# Designing a minibinder for a Massilia SmpA/OmlA lipoprotein

The target is a lipoprotein SmpA/OmlA domain-containing protein from Massilia.

Target sequence: MRTPAVLVLTILFLQGCTQRSVEEQSRAFGNDEFTPKAWAAADRLGRGRMLASFLRQHPVKELSADQVRALLGQSTGYADYDENLAYFVGPSNVESEYGKGYLLIFVTDKKTGRIQQLRLVPSVEE

Starting binder: MSLEAQLEELQELYESKFKNFSKHLKDMKKAGSSEEDIEEVAKYANKVMIELEEQINQTKAAIAQQ

Predicted structure:
């Protein structure tokens, strides 16, 4: 069967339409300075305004799940079960498979405790 | 009951629901539930938590208008 190669190429083109980083997307929410204290006191809109600053201060490649929990506190949403860290951020005028609003998901590597991937769902539309 | 007391009760309910959903999802994983079933429950849990957050925000807004 020789059809898989064409399918893979088509999928890659579709995925390329939304390849802005989460940090780039989060700039649409605002540009407030992140501190753990300000984040703990904020609602989802305030957290959205601080997200770009958080990601600049703490590059995802350098984060562990324990560090995310120490900086951002308890998750506010679910993306699978409680092994991932998930936070509602930003405006509530969108909807996804995870409910109303934007969900920030820190996909964790169970074996190492490091962050494998950062997702923002849905993507911020330009 | 005062709005401040109502807010405290809503925040306690929020914490209780979050803890119970977290336990339920963990129990589903231990029981070998499928990834699809776990994801569906997580999506439902998010809807519940969003509704509670809206009630908390409405109560906070009412307090600010006193």

Every structure and binding effect described here is a computer prediction, not a measurement.

## The helical faces around target Tyr78

Predicted affinity following L25K, E39N and A42E turns out far lower. Binder Leu25, in helix 1, packs against target Tyr78 and Tyr81; lysine trades this for a salt bridge to target Asp82. In helix 2, binder Asn39 makes only glancing contact, while Glu42 gains backbone hydrogen bonds but sits beside target Asp80. Lost packing and charge repulsion may both contribute.

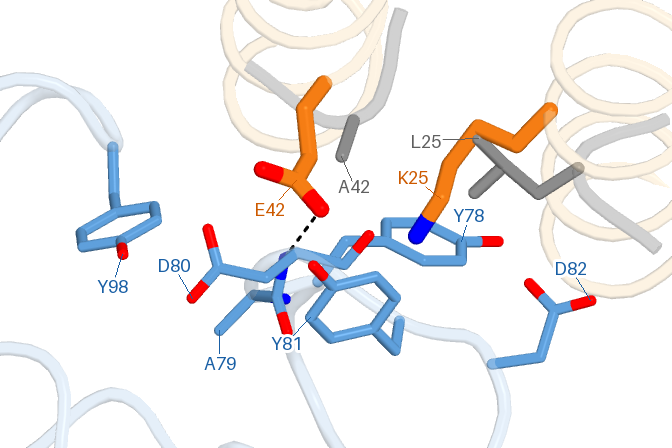
A42E and L25K near target Tyr78, Asp80, Tyr81 and Asp82, with old side chains gray, new ones orange and target residues blue. Each close-up shows one of several predicted models, with close polar atoms joined by dashes; the discussion ignores those that don't recur across predictions.

When Y14S, F21V and L25F go into the starting binder, predicted affinity falls sharply. Binder Phe21 and Leu25 normally lie against target Tyr78, and binder Tyr14 grazes target Thr76. The variant yields no reliable complex, perhaps because the surface that fits the tyrosine ring is reshaped.

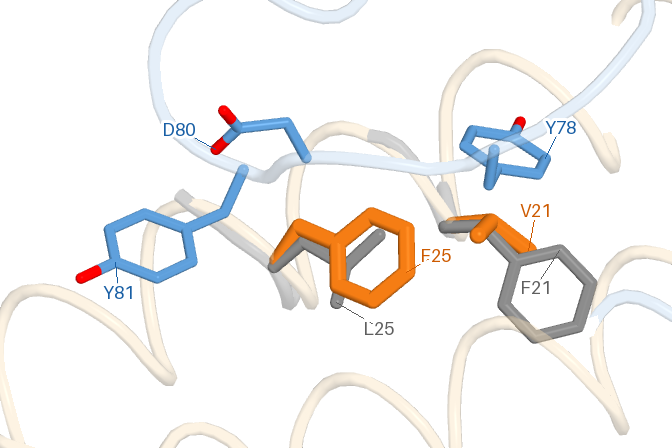
L25F and F21V beside target Tyr78, Asp80 and Tyr81.

Introducing F21N, K43E and N46H greatly decreases predicted affinity, again leaving no trustworthy pose. The step replaces binder Asn46, whose amide hydrogen-bonds to the backbone of target Tyr78 and Tyr98. It also removes the binder's Phe21 ring and puts an acid where binder Lys43 meets target Glu97. Any of these could be responsible.

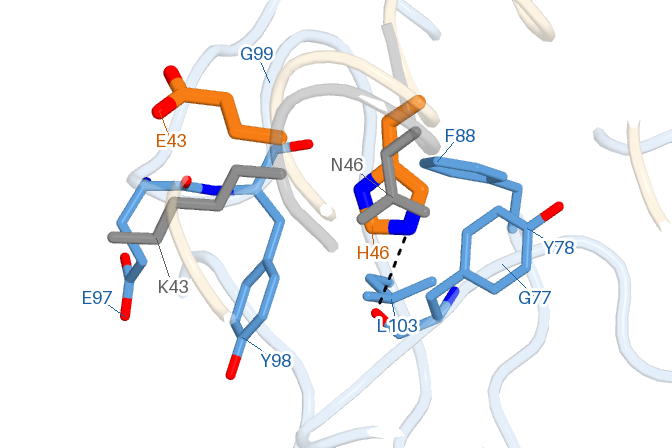
N46H and K43E near target Tyr78, Phe88, Glu97 and Tyr98.

## Both ends of helix 2 and the central contacts

Relative to the parent sequence, still the starting design, the E39K and N57E variant greatly improves predicted binding. Binder Glu39 only brushes target Tyr98, whereas Lys39 forms a salt bridge with target Glu97, plausibly suiting this acidic loop. Binder Glu57 gains contact with target Asp43, despite their like charges. The effects cannot be separated, and both substitutions carry forward.

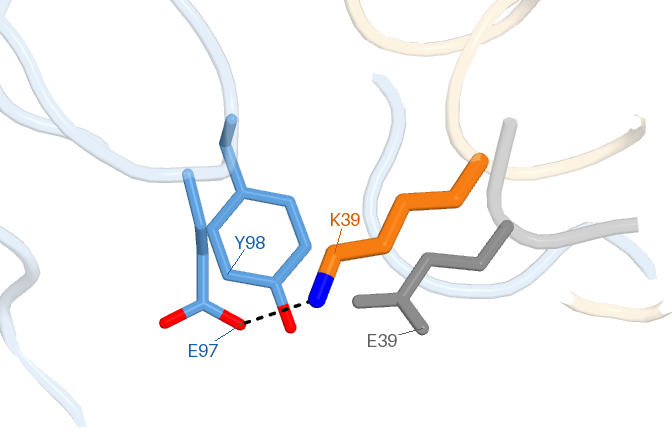
E39K beside target Glu97 and Tyr98.

As far as predicted binding goes, combining F18H, I38V and A45L is strongly detrimental. Binder His18 adds hydrogen bonds to target Gln74 and Ser75 but loses phenylalanine's packing on target Thr76. Binder Val38 makes little contact, and Leu45 meets target Tyr78 as alanine does. Binder Ser22 loses a backbone hydrogen bond to that tyrosine, possibly reflecting crowding.

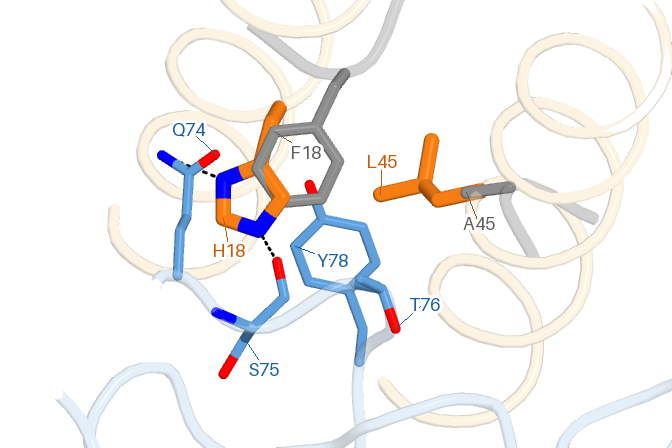
F18H and A45L with target Gln74, Ser75, Thr76 and Tyr78.

Modelled affinity after E53D, E54M and E57Q is much lower. The shorter binder Asp53 keeps its salt bridge to target Arg44 but loses packing and a backbone hydrogen bond there. Binder Met54 cannot reproduce glutamate's salt bridges to target Arg44 and Lys100, and Gln57 hardly reaches target Asp43. This basic patch probably needs an acidic partner.

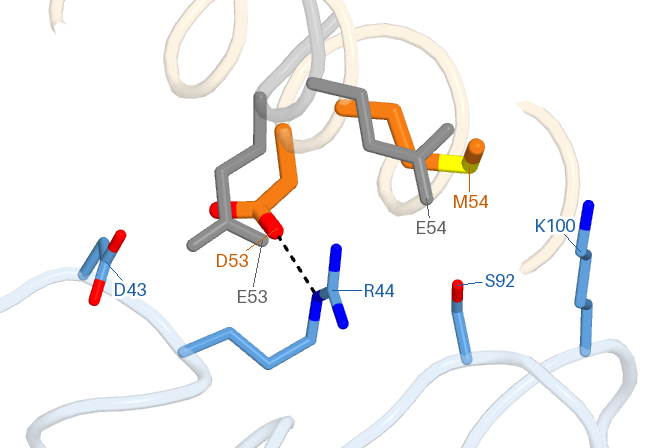
E54M and E53D near target Asp43, Arg44, Ser92 and Lys100.

With F18K, A42S and I50R in the binder, predicted affinity rises. Binder Lys18 packs less widely than phenylalanine but hydrogen-bonds to the backbone of target Ser75. Binder Ser42, replacing a marginal alanine contact, fits against target Tyr78 and Tyr98 and bonds to the backbone of Asp80. Binder Arg50 preserves isoleucine's packing on target Arg44, Phe88 and Lys100 and adds a bond to the Lys100 backbone. These hydrogen bonds may outweigh its repulsion from target Arg44. All three substitutions join the parent sequence.

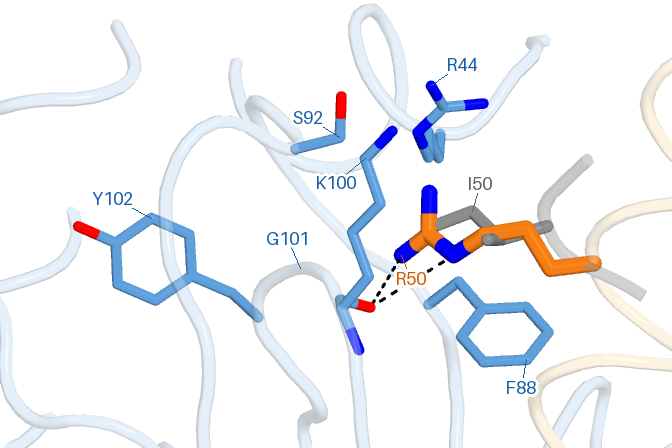
I50R among target Arg44, Phe88 and Lys100.

Introducing K18I, E35Y and E57P decreases expected affinity. Binder Ile18 still packs on target Gln74 but cannot make lysine's hydrogen bond to target Ser75. Binder Tyr35 gains contacts with target Asp80 and Tyr81, while Pro57 stays peripheral and may distort helix 2. The parent sequence stands.

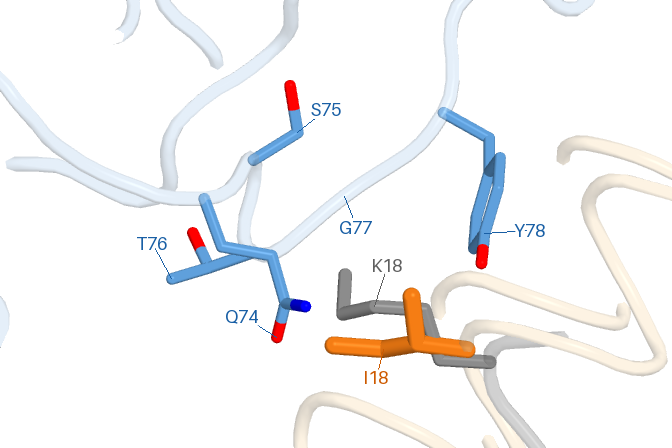
K18I beside target residues Gln74 through Tyr78.

The A45W and E54D variant reduces predicted binding relative to the parent sequence. Binder Asp54 retains the salt bridge to target Arg44, and Trp45 touches target Tyr78 as alanine does. However, binder Lys18 and Phe21 lose contacts with that tyrosine, suggesting that the large indole displaces its neighbors.

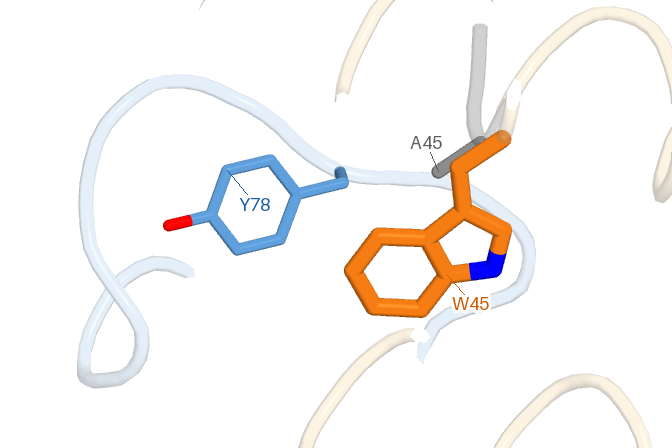
A45W against target Tyr78.

## The target loops and the adjoining strand

For predicted binding, K18V with N46F and E54Q is detrimental. Valine and phenylalanine lack the side-chain donors with which binder Lys18 and Asn46 grip the target backbone, and binder Gln54 lacks the charge to pair with target Arg44. The pose changes, and none of the new residues makes steady contact.

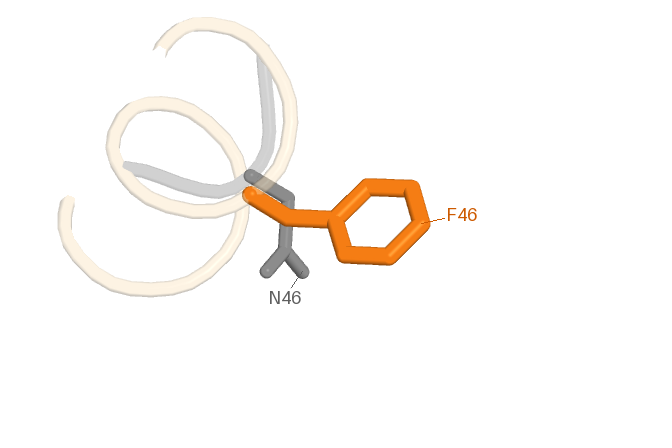
N46F, with the parent binder laid onto the new pose and no target residue close enough to draw.

Computed affinity following Y14K, E15M and L25V turns out lower. Binder Tyr14's light contact with target Gln74 through Thr76 disappears, as does binder Glu15's hydrogen bond to target Gln74. Binder Val25, shorter than leucine, no longer reaches target Tyr78. Helix 1 therefore seems to lose some of its hold.

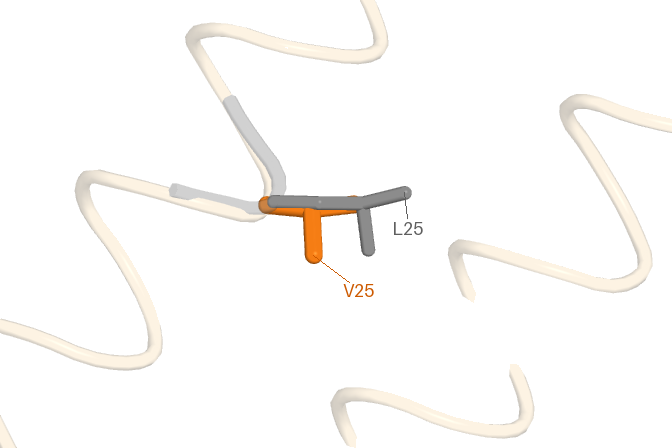
L25V, with the parent binder overlaid on the new pose and no target residue within drawing range.

When Y14L and S42Y enter the binder, predicted affinity falls. The pose shifts, leaving neither new residue in lasting contact. Binder Ser42 occupies a close-fitting site by target Tyr78, Asp80 and Tyr98, where a tyrosine ring is probably too large, although losing binder Tyr14 may also matter.

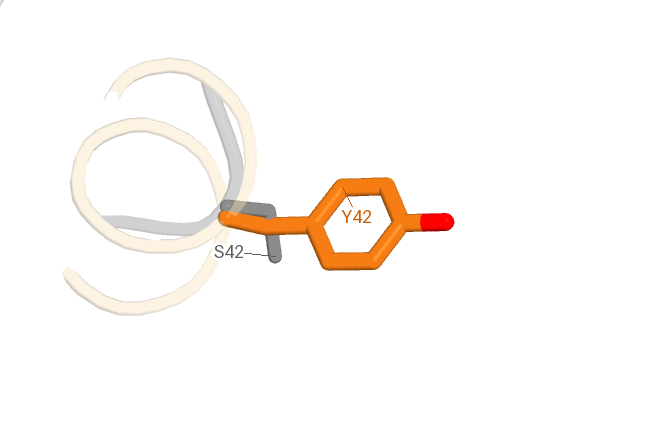
S42Y, with the parent binder superimposed on the new pose and no target residue near enough to show.

Introducing Y14F and F21I sharply decreases modelled affinity. Binder Phe14 loses tyrosine's faint contacts, while binder Ile21 still packs on target Tyr78, though in a different pose. An aromatic partner may suit that ring better, but the contacts do not explain so large a drop.

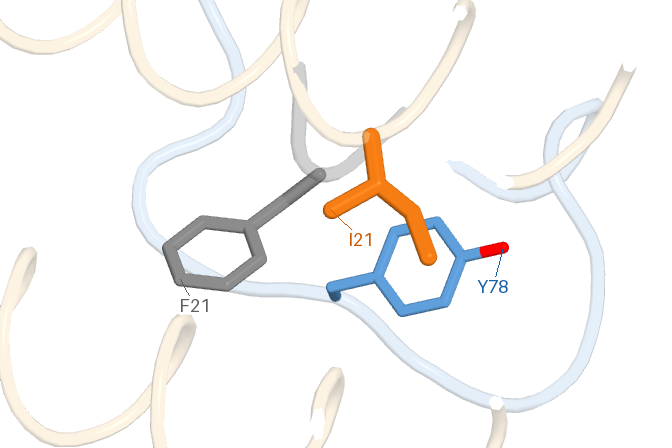
F21I beside target Tyr78.

Relative to the parent sequence, the E15R and K39E variant reduces predicted binding. Binder Arg15 loses glutamate's hydrogen bond to target Gln74. Binder Lys39 bridges target Asp80 and Glu97 and bonds to Tyr98; glutamate keeps none of this, and the pose changes. Together with the earlier gain involving E39K, this suggests a preference for positive charge here.

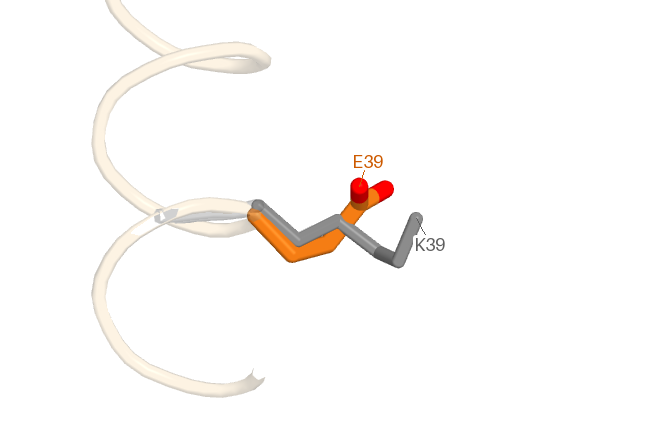
K39E, with the parent binder laid onto the new pose and no target residue in range.

As far as expected binding goes, N46S with R50K is detrimental. Serine is probably too short to span the backbone of target Tyr78 and Tyr98 as binder Asn46 does. Binder Lys50 keeps arginine's charge but, in the altered pose, loses its contacts with target Arg44, Phe88 and Lys100.

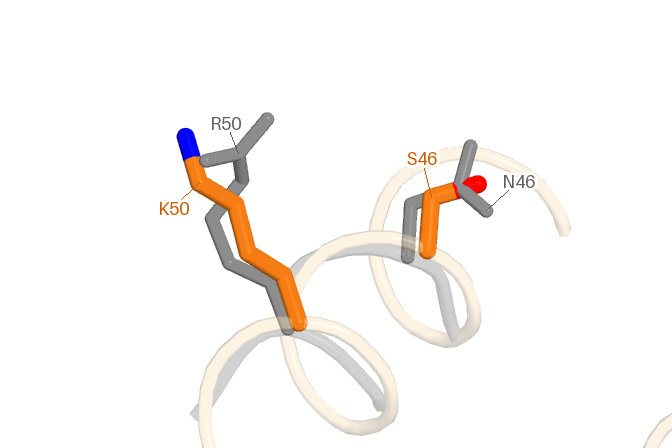
R50K and N46S, with the parent binder overlaid on the new pose and no target residue close enough to draw.

Predicted affinity after S42F and E53K is far lower. Binder Phe42 adds bulk and removes the hydroxyl that bonds to target Asp80. Binder Glu53 only skims target Thr76 and Phe88, but lysine there adds positive charge near target Arg44, which may be unfavorable. The binder moves, and neither new residue holds contact.

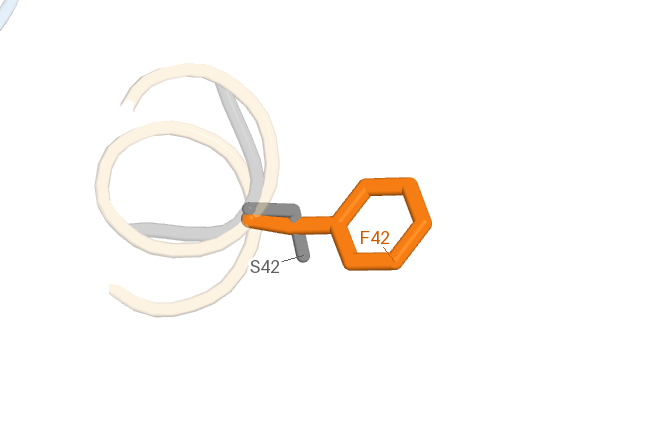
S42F, with the parent binder superimposed on the new pose and no target residue near enough to show.

With E15D, M49I and R50V in the binder, computed affinity falls. The pose changes, and binder Asp15 loses the bond to target Gln74. Binder Met49 and Arg50 both cover target Phe88, a strand residue, with long, flexible side chains. Their shorter, branched replacements make no steady contact, possibly for lack of reach.

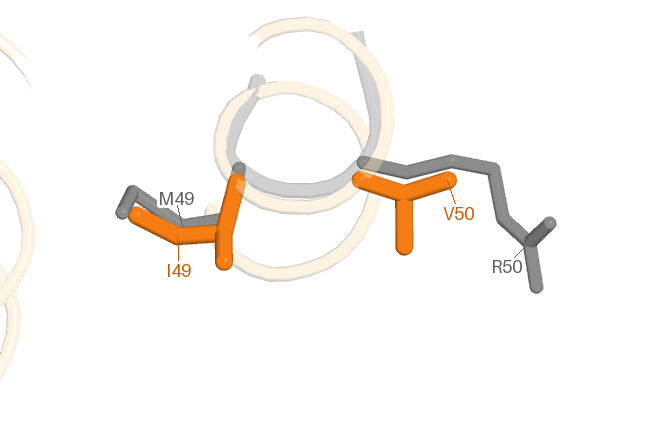
R50V and M49I, with the parent binder laid onto the new pose and no target residue within drawing range.

Introducing S34A, S42A and N46G decreases predicted affinity. Binder position 34, in a loop, has no regular target contact either way. Binder Ala42 and Gly46 lack the polar groups that bond to the backbone of target Tyr78, Asp80 and Tyr98, and glycine may also loosen helix 2. The pose is again different.

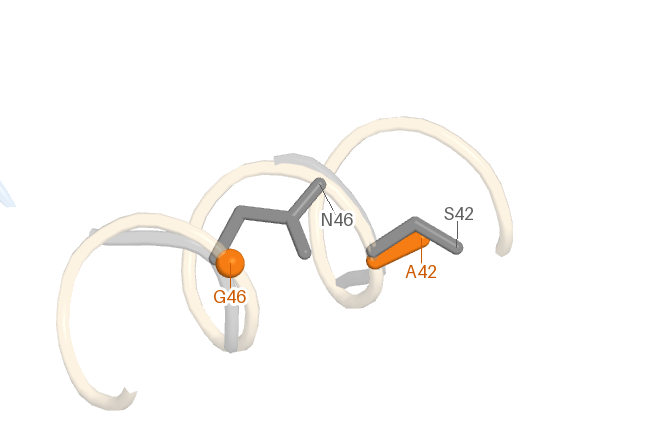
N46G and S42A, with the parent binder overlaid on the new pose and no target residue in range.

The S22D and R50K variant reduces modelled binding relative to the parent sequence. In a changed pose, binder Asp22 loses serine's hydrogen bond to target Tyr78, and binder Lys50 loses arginine's contacts. Both R50K variants fare worse, hinting that charge alone is insufficient, though neither isolates the substitution.

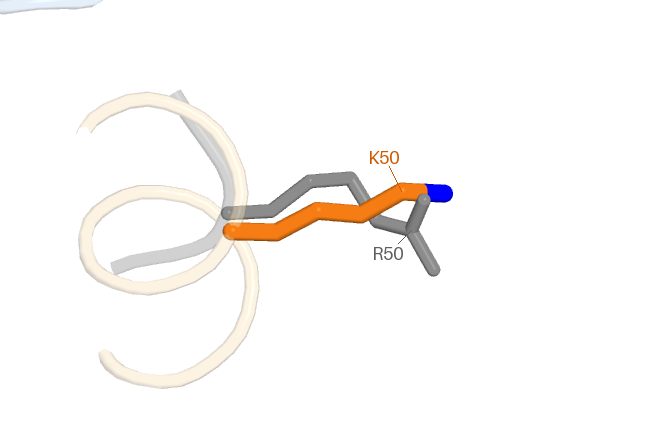
R50K, with the parent binder superimposed on the new pose and no target residue close enough to draw.

## What the target asks of a binder

The best design carries F18K, E39K, A42S, I50R and N57E. It is predicted to bind far better than the starting binder, through a confidently modelled interface.

Final sequence: MSLEAQLEELQELYESKKKNFSKHLKDMKKAGSSEEDIKEVSKYANKVMRELEEQIEQTKAAIAQQ

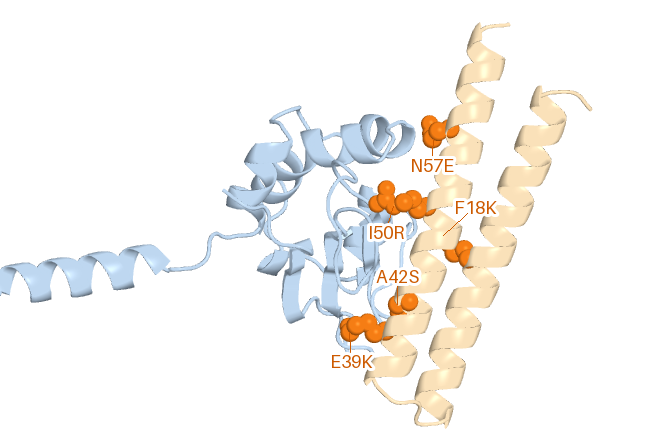
The whole final complex, with the target pale blue, the binder pale orange and side chains that differ from the start as orange spheres.

The predictions favor a close fit around target Tyr78, supplied by binder Phe21, Ser22, Leu25, Ala45 and Met49. They also favor hydrogen bonds to the target's loop backbone, from lysine at binder position 18, a small serine at 42, asparagine at 46 and a long arginine at 50. Binder Glu15 adds a bond to target Gln74. Complementary charges flank this center: binder Lys29, Lys39 and Lys43 meet target Glu83, Asp80, Glu97 and Glu95, while binder Glu54 pairs with target Arg44.

The same predictions argue against bulk at binder positions 42 and 45, acids facing the acidic loops, shorter side chains at 21, 25 and 50, and replacing Asn46. Because every step combines substitutions, these preferences for individual positions remain inferences.